Q: The target is a NUMOD4 motif-containing HNH endonuclease from Lactobacillus: MNENKCPYCYEVAEEHWKPIIGFEGLYEISDLGRVKSLSRYVKSKANSKMKIPERILKTGKNKCGYASVVLMKNNKRHNKLVHRLVAEAFINNPENYAVVNHIDGNKQNNNVSNLEWCSASYNIKHAYLTGLNKKIKAVIQLDLTGKIIRKYNSVRETEQYGYQSSGVSEACNGLKTNHIYRGFIWRFDNAI

The starting minibinder is: SREEKMEKLIDKYAKALDSAETPEDLLDFLDDLSDDDDFDDDDDDDFDDLVKDLLGIAEELIVFKFDEDTAYEFFNKNKKKIAKIINN

The predicted pose of the binder on its target:
């Protein structure tokens, strides 16, 4: 059994699971942003019972960029936002905030440590400022063989060469498959 | 300045979202967002990102005030308008 490991100390963080409210016995949410369908028996038309095994659900991505899942209850589809499921299960909300912020600005990173309850005003201002901060980071453009094509002093500088800052930043963050955008590999340049 | 323009847009639409109580208020929000001339620069990623973030917050507000099914239906019912707003 492999555990999650801290990349700096080679230690592994445990994954914790809680029932999803309203779906107790059917689905659970983890503090790493995974949704699990619990095992259960269903009745077949042949008057027999079939066991549906436990599985981790694949997440979708909605038009706003949020990770989403479909939960089934009483033969009805329920679309759920993964980041809200995590926050509702693992983060107290005594001030009754309506919105869940992704602290690093990555809407696909639903680790509980990356989530906080907040106001709409705080969320949008934070998302904008986080986007600006990513755009000042230096980046490296590589070809598909890993050869350096060009270094940029910032993500924003790539706009002068015809690239979109959002595409470059997303590729650098590893949110896209293979760190690829417009036929090139993109990495943040963390050189000292 | 561009930063002042962005902050004014953020303040304007954050207030609109904070005050929304009904699906009709959110339809008004979508209408205002789709008609706003300040978002007409198609090559500005900062405005594109802001629009997606505002729509995401609108989704969360519907979830909070109603439920996820209502949010899903709202976005499906208005999907042509939302597609125009995102793809401007």
């Amino acid at each position: 059994m492999n555990e999650n490991k801290c990349p700096y100390c080679y230690e592994v963080a445990e994954e914790h699971w809680k029932p999803i409210i309203g779906f107790e016995g059917l689905y659970e949410i983890s503090d790493l942003g995974r949704v699990k369908s619990l095992s259960r028996y269903v009745k077949s038309k042949a008057n027999s019972k079939m066991k549906i095994p436990e599985r981790i659900l694949k997440t979708g991505k909605n038009k706003c960029g949020y990770a989403s899942v479909v939960l089934m209850k009483n033969n009805k589809r329920h679309n759920k936002l993964v980041h809200r499921l995590v926050a509702e299960a693992f983060i107290n909300n005594p001030e009754n905030y309506a919105v869940v912020n992704h602290i690093d600005g990555n809407k696909q990173n639903n680790n509980v440590s990356n989530l906080e309850w907040c106001s709409a005003s705080y969320n949008i201002k934070h998302a904008y400022l986080t986007g600006l901060n990513k755009k000042i980071k230096a980046v490296i453009q590589l070809d598909l063989t890993g050869k350096i094509i060009r270094k940029y002093n910032s993500v924003r500088e790539t706009e002068q060469y015809g690239y979109q800052s959002s595409g470059v930043s997303e590729a650098c963050n590893g949110l896209k498959t293979n760190h690829i955008y417009r036929g090139f590999i993109w990495r943040f340049d963390n050189a000292i | 300045s561009r930063e002042e323009k962005m902050e004014k847009l953020i303040d304007k639409y954050a207030k609109a979202l904070d005050s929304a109580e009904t699906p009709e208020d959110l339809l008004d929000f979508l209408d205002d967002l789709s008609d706003d001339d300040d978002f007409d620069d198609d090559d500005d990623d900062d405005f594109d990102d802001l629009v997606k973030d505002l729509l995401g917050i609108a989704e969360e507000l519907i979830v909070f005030k109603f439920d996820e099914d209502t949010a899903y239906e709202f976005f499906n019912k208005n999907k042509k308008k939302i597609a125009k707003i995102i793809n401007n």

A: All structures and binding effects discussed here are computed predictions, not laboratory measurements.

Q: In the binder, does glycine in place of Glu60, with tyrosine in place of Leu61, sacrifice binding strength?

A: Yes, predicted strength drops sharply. Glu60 forms a salt bridge with target Arg84 and hydrogen-bonds to target Tyr66, His83 and the Val100 backbone. Glycine has no side chain to hold that network, while Tyr61 only rests against target Ala98. The lost network is the likely cause, though the replacements come together.

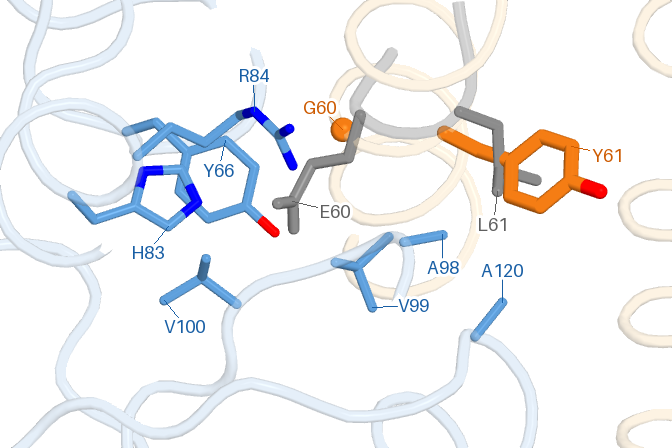
Glycine in place of Glu60 and tyrosine in place of Leu61, with old side chains gray, new ones orange, and target residues including Tyr66, His83 and Arg84 blue. The close-ups each come from a single predicted structure, whose polar contacts are dashed; the text counts only contacts that most of the models share.

Q: How would serines in place of Asp45 and Asp69 change engagement with the target?

A: Modelled engagement stays about the same. Hydrogen bonds to the target's Ser166 backbone and His78 go, but so does Asp45's repulsion with target Glu159, and binder Glu68 takes over the bond to His78. These changes may offset one another. The starting design remains the parent.

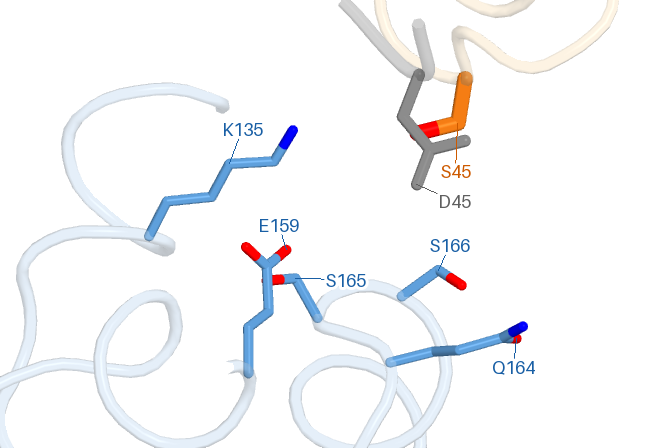
Serine in place of Asp45, with target Lys135, Glu159 and Ser166.

Q: Can you tell me whether glutamine in place of Lys52 and leucine in place of Phe64 make a weaker binder?

A: Yes, a much weaker one is predicted. Position 52 only grazes the target either way. Phe64 lies against the target loop of Asn96, Tyr97 and Ala98, which leucine hardly reaches, so losing hold of that loop is the likelier explanation.

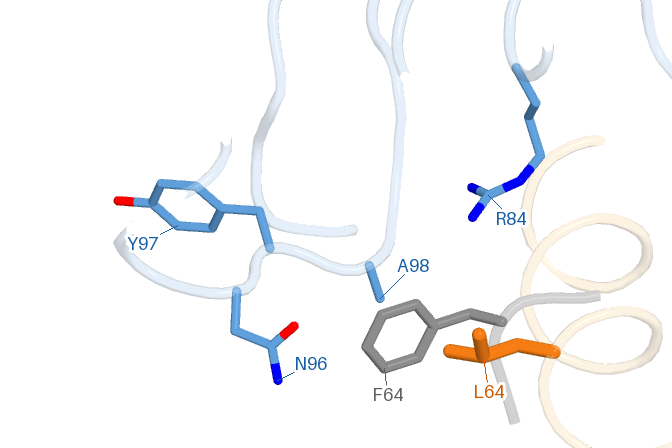
Leucine in place of Phe64, with target Asn96, Tyr97 and Ala98.

Q: Does tyrosine in place of Met6, with leucine in place of Glu68, sacrifice strength?

A: Yes, the computed loss is large. Tyr6 sits against target Tyr128, as methionine does. Leu68 trades a salt bridge with target Lys80 for packing along target Asn79, Lys80 and Leu81, and binder Phe64 loses target Asn96. A greasy side chain may suit this largely polar strand poorly, but neither replacement is isolated.

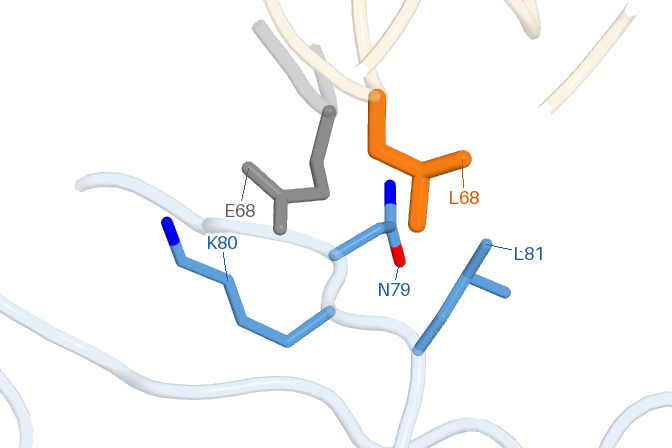
Leucine in place of Glu68, with target Asn79, Lys80 and Leu81.

Q: How would glutamate in place of Asp53 and glutamine in place of Glu60 change engagement?

A: They leave predicted engagement essentially unchanged. Glu53 keeps the salt bridge to target Lys107, while its packing shifts from target Ile124 to Ala127. Gln60 preserves the polar network, meeting target Arg84 with a hydrogen bond instead of a salt bridge. This suggests that reach and hydrogen bonding matter more than charge at position 60.

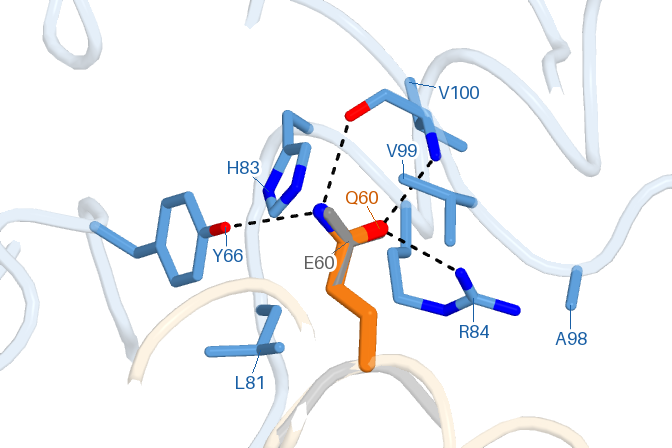
Glutamine in place of Glu60, with target Tyr66, His83, Arg84 and Val100.

Q: I wonder whether tyrosine in place of Glu59 and serine in place of Glu68 weaken the binder.

A: It is predicted to be stronger, in fact, and this mutant becomes the parent. Tyr59 gives up a hydrogen bond to target Asn62 but stays against target Leu81, a nonpolar neighbour that may prefer a ring to a carboxylate. Ser68 still touches target Lys80, without the salt bridge. No new contact explains the gain, and the credit belongs to the pair.

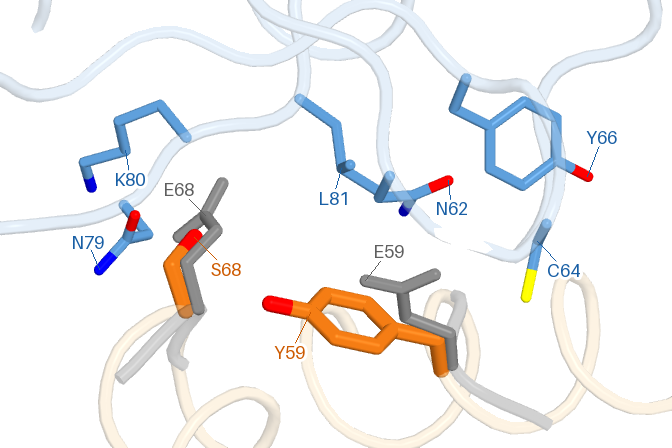
Tyrosine in place of Glu59 and serine in place of Glu68, with target Asn62, Lys80 and Leu81.

Q: Does glycine in place of Ala14, with threonine in place of Ile57, sacrifice strength?

A: No, modelled strength improves, and both replacements join the parent. Thr57 keeps isoleucine's contacts with target Ala120 and Ile124, adds target Val99, and hydrogen-bonds to target Asn123, which isoleucine only touches. Gly14 largely withdraws from target Ser121, and binder Asp18 gains a hydrogen bond to the target's Ala120 backbone. The new hydroxyl, the extra room or both may help.

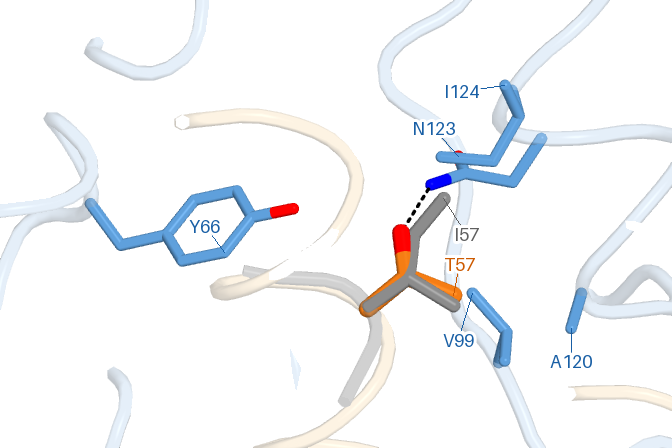
Threonine in place of Ile57, with target Val99, Ala120, Asn123 and Ile124.

Q: How would isoleucine in place of Val63 and valine in place of Thr70 change engagement?

A: Little change is expected, so the parent stays. Ile63 keeps valine's contact with target Arg84 and also reaches target Leu81, to no evident benefit. Position 70 has no lasting contact with the target in either form.

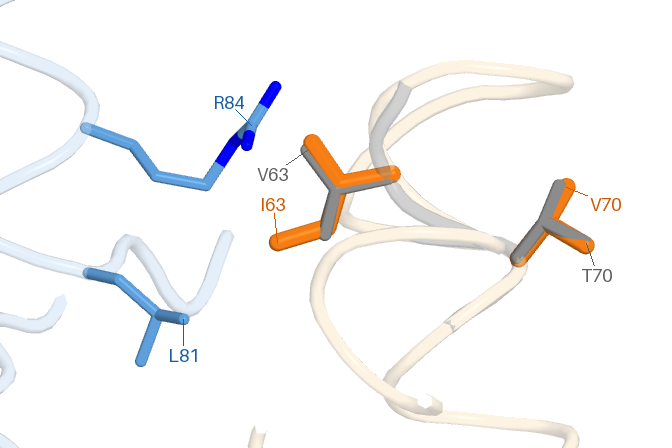
Isoleucine in place of Val63 and valine in place of Thr70, with target Leu81 and Arg84.

Q: Is the binder weaker with phenylalanine in place of Glu3 and glutamine in place of Lys52?

A: Not weaker, just about equivalent in the predictions. Both original residues only brush the target. Phe3 now leans on target Tyr128 and Gln52 hydrogen-bonds to the target's Lys63 backbone, but these additions seem to contribute little.

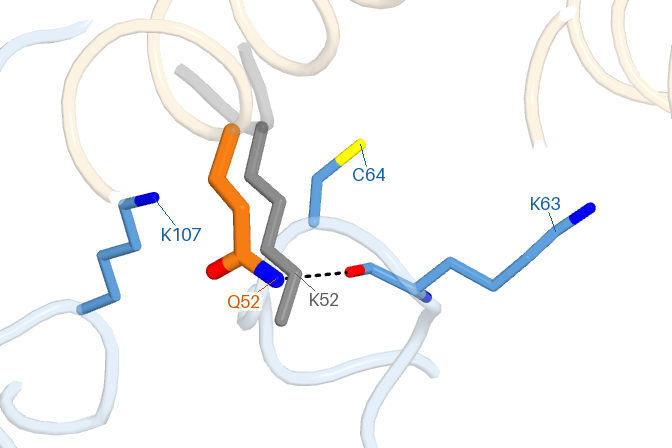
Glutamine in place of Lys52, with target Lys63, Cys64 and Lys107.

Q: Do tyrosines in place of Asp18 and Leu50 sacrifice strength?

A: Yes, predicted strength falls steeply. Asp18 hydrogen-bonds to the backbone of target Ala120 and Ser121, and to that serine's side chain. These residues begin a helix, where exposed backbone amides suit a carboxylate. Tyr18 loses all of this, which probably outweighs Tyr50 reaching target Ile124 and Tyr128 where leucine makes almost no contact.

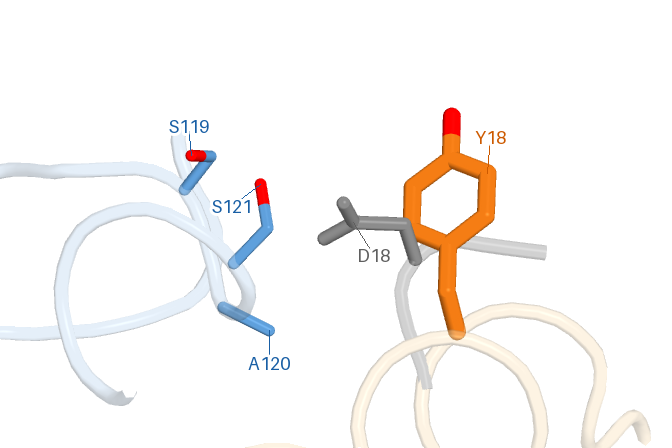
Tyrosine in place of Asp18, with target Ser119, Ala120 and Ser121.

Q: How would methionine in place of Glu7 and arginine in place of Ile86 change engagement?

A: Computed engagement is much the same. Met7 settles against target Lys125 and Tyr128, whereas Glu7 has no stable partner. Arg86 touches target Lys63 just as isoleucine does. The extra packing brings no clear net gain.

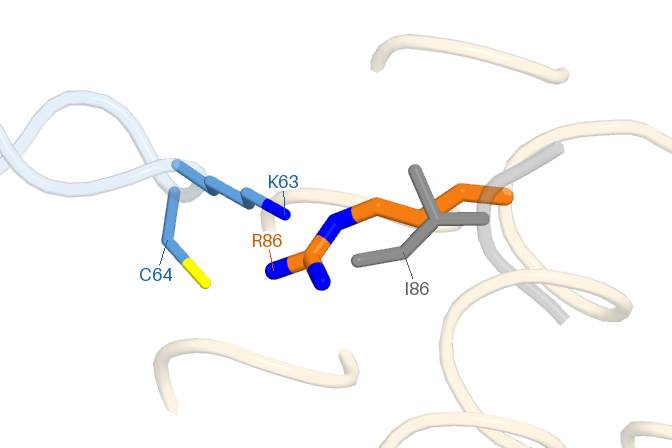
Arginine in place of Ile86, with target Lys63 and Cys64.

Q: Can you tell me whether leucine in place of Ile62, again with arginine in place of Ile86, makes a weaker binder?

A: No, this mutant is modelled as roughly equivalent. Neither residue at position 62 holds a target contact, and Arg86 again lies against target Lys63. Arginine's long hydrocarbon stem may stand in for isoleucine.

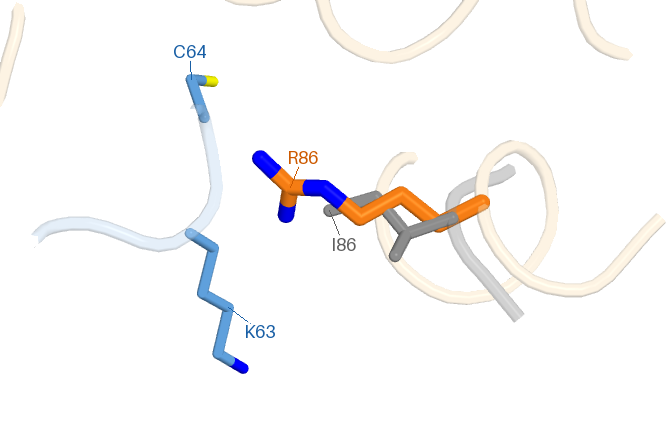
Arginine in place of Ile86, shown with target Lys63 and Cys64.

Q: Does pairing methionine in place of Glu7 with glutamine in place of Lys52 sacrifice strength?

A: No, predicted strength is preserved. Met7 again adds packing against target Lys125 and Tyr128, while Gln52 bonds to the target's Lys63 backbone and touches its Cys64. Since Gln52 is tolerated in two pairings, the earlier loss points further toward Leu64. The parent is unchanged.

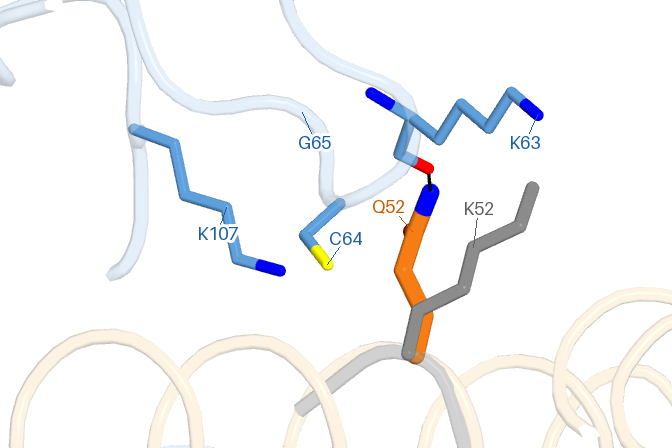
Glutamine in place of Lys52, with target Lys63, Cys64 and Gly65.

Q: How would lysine in place of Leu55 and aspartate in place of Gly56 change engagement?

A: They greatly weaken modelled engagement. Lys55 loses only a faint contact with target Cys64. Asp56 presses against target Cys64 and Tyr66, which glycine merely skims, and pairs with target Lys107 as binder Asp53 loses that salt bridge. Binder Thr57 and Val63 also lose packing, so a side chain at 56 may unseat the helix, though Lys55 could contribute.

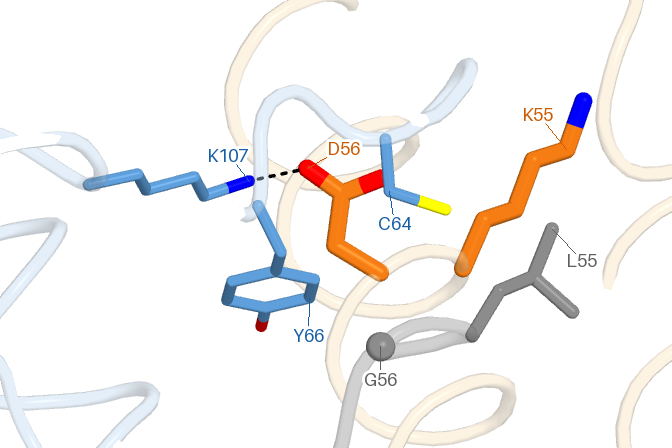
Lysine in place of Leu55 and aspartate in place of Gly56, with target Cys64, Tyr66 and Lys107.

Q: I wonder whether isoleucine in place of Gly14 and lysine in place of Ser68 weaken the binder.

A: Yes, it is expected to be far weaker. Ile14 adds contacts with target Ser121, Ile124 and Lys125, but binder Asp18 loses its hydrogen bonds, plausibly because the bulk holds it away. Lys68 puts a positive charge beside target Lys80, where serine is neutral. Both replacements may hurt.

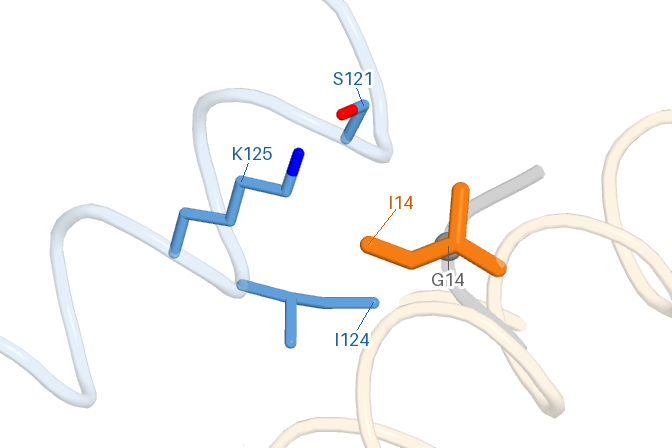
Isoleucine in place of Gly14, with target Ser121, Ile124 and Lys125.

Q: Does tyrosine in place of Arg2, with leucine in place of Asp18, sacrifice strength?

A: Yes, computed strength declines. Tyr2 removes a repulsion with target Arg156, bonds to the target's Gly131 backbone and touches its Lys135. Leu18 covers target Ala120, Ser121 and Ile124, but its side chain cannot hydrogen-bond. Packing seems a poor substitute for aspartate's hold on that helix.

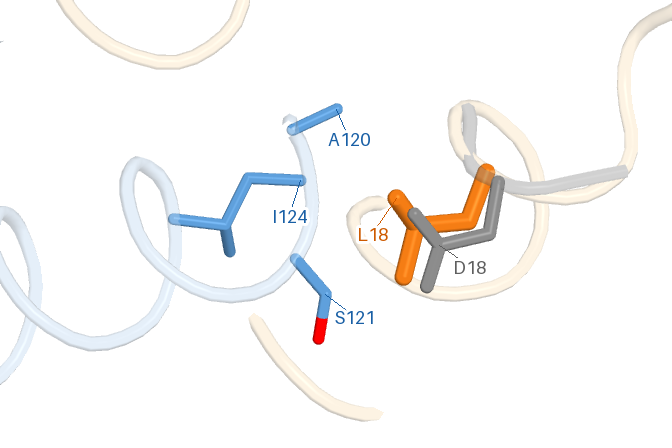
Leucine in place of Asp18, with target Ala120, Ser121 and Ile124 and the old binder overlaid on the new pose.

Q: How would arginine in place of Phe64 and phenylalanine in place of Tyr72 change engagement?

A: Predicted engagement holds about level. Arg64 loses the contact with target Tyr97 but hydrogen-bonds to target Asn96 and stays against target Ala98, so reaching this loop may matter more than having a ring. Phe72 keeps tyrosine's contact with target Asn79 without the hydroxyl.

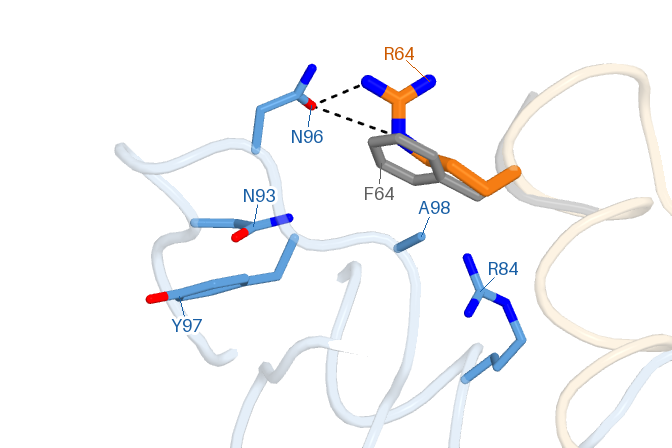
Arginine in place of Phe64, with target Asn96, Tyr97 and Ala98.

Q: Is the binder weaker with leucine in place of Gly14 and phenylalanine in place of Leu61?

A: Yes, it is modelled as weaker. Leu14 gains packing against target Ala120, Ser121 and Ile124, and Phe61 firms up a faint contact with target Ala98. Yet binder Asp18 loses its hydrogen bonds, just as with Ile14. That repetition implicates bulk at position 14, although Phe61 may share the blame.

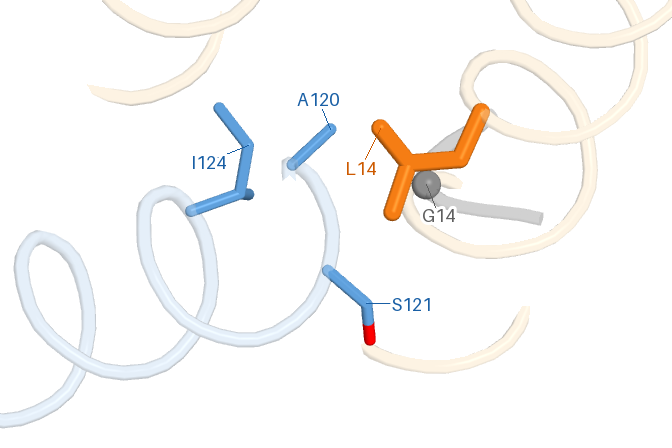
Leucine in place of Gly14, with target Ala120, Ser121 and Ile124.

Q: Which design comes out best?

A: The predictions favor the parent carrying Gly14, Thr57, Tyr59 and Ser68, which improves on the start and has a confidently modelled interface.

Its sequence is: SREEKMEKLIDKYGKALDSAETPEDLLDFLDDLSDDDDFDDDDDDDFDDLVKDLLGTAYELIVFKFDSDTAYEFFNKNKKKIAKIINN

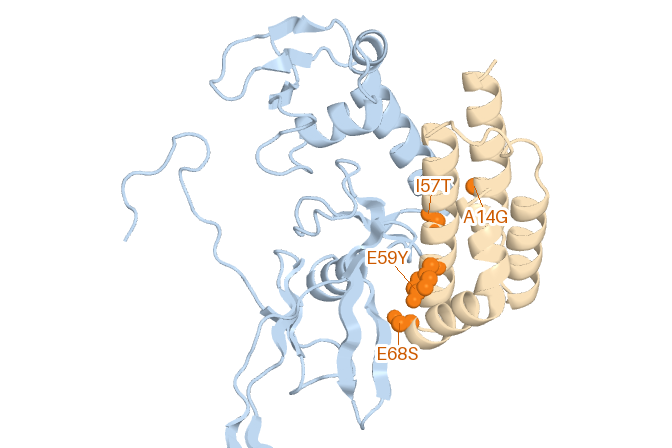
The whole final complex, with the target pale blue, the binder pale orange and side chains that differ from the start as orange spheres.

Q: What does this target want from a binder?

A: The predictions favor two polar anchors, though paired replacements make each assignment an inference. One is aspartate at binder position 18, holding the start of the target helix at Ala120 and Ser121. The other is glutamate or glutamine at 60, bonding to target His83, Arg84 and the Val100 backbone.

Around these, they favor glycine at 14 together with threonine at 57, which bonds to target Asn123, and tyrosine at 59 together with serine at 68, beside target Leu81 and Lys80. Position 64 appears to need enough reach for the target's Asn96 loop, which phenylalanine or arginine supplies.

They disfavor bulk at 14, tyrosine or leucine at 18, glycine at 60, leucine at 64, leucine or lysine at 68, and the charged pair at 55 and 56. Extra packing from positions 3, 7 or 63 does little for predicted binding, and in these mutants added packing never makes up for a lost anchor.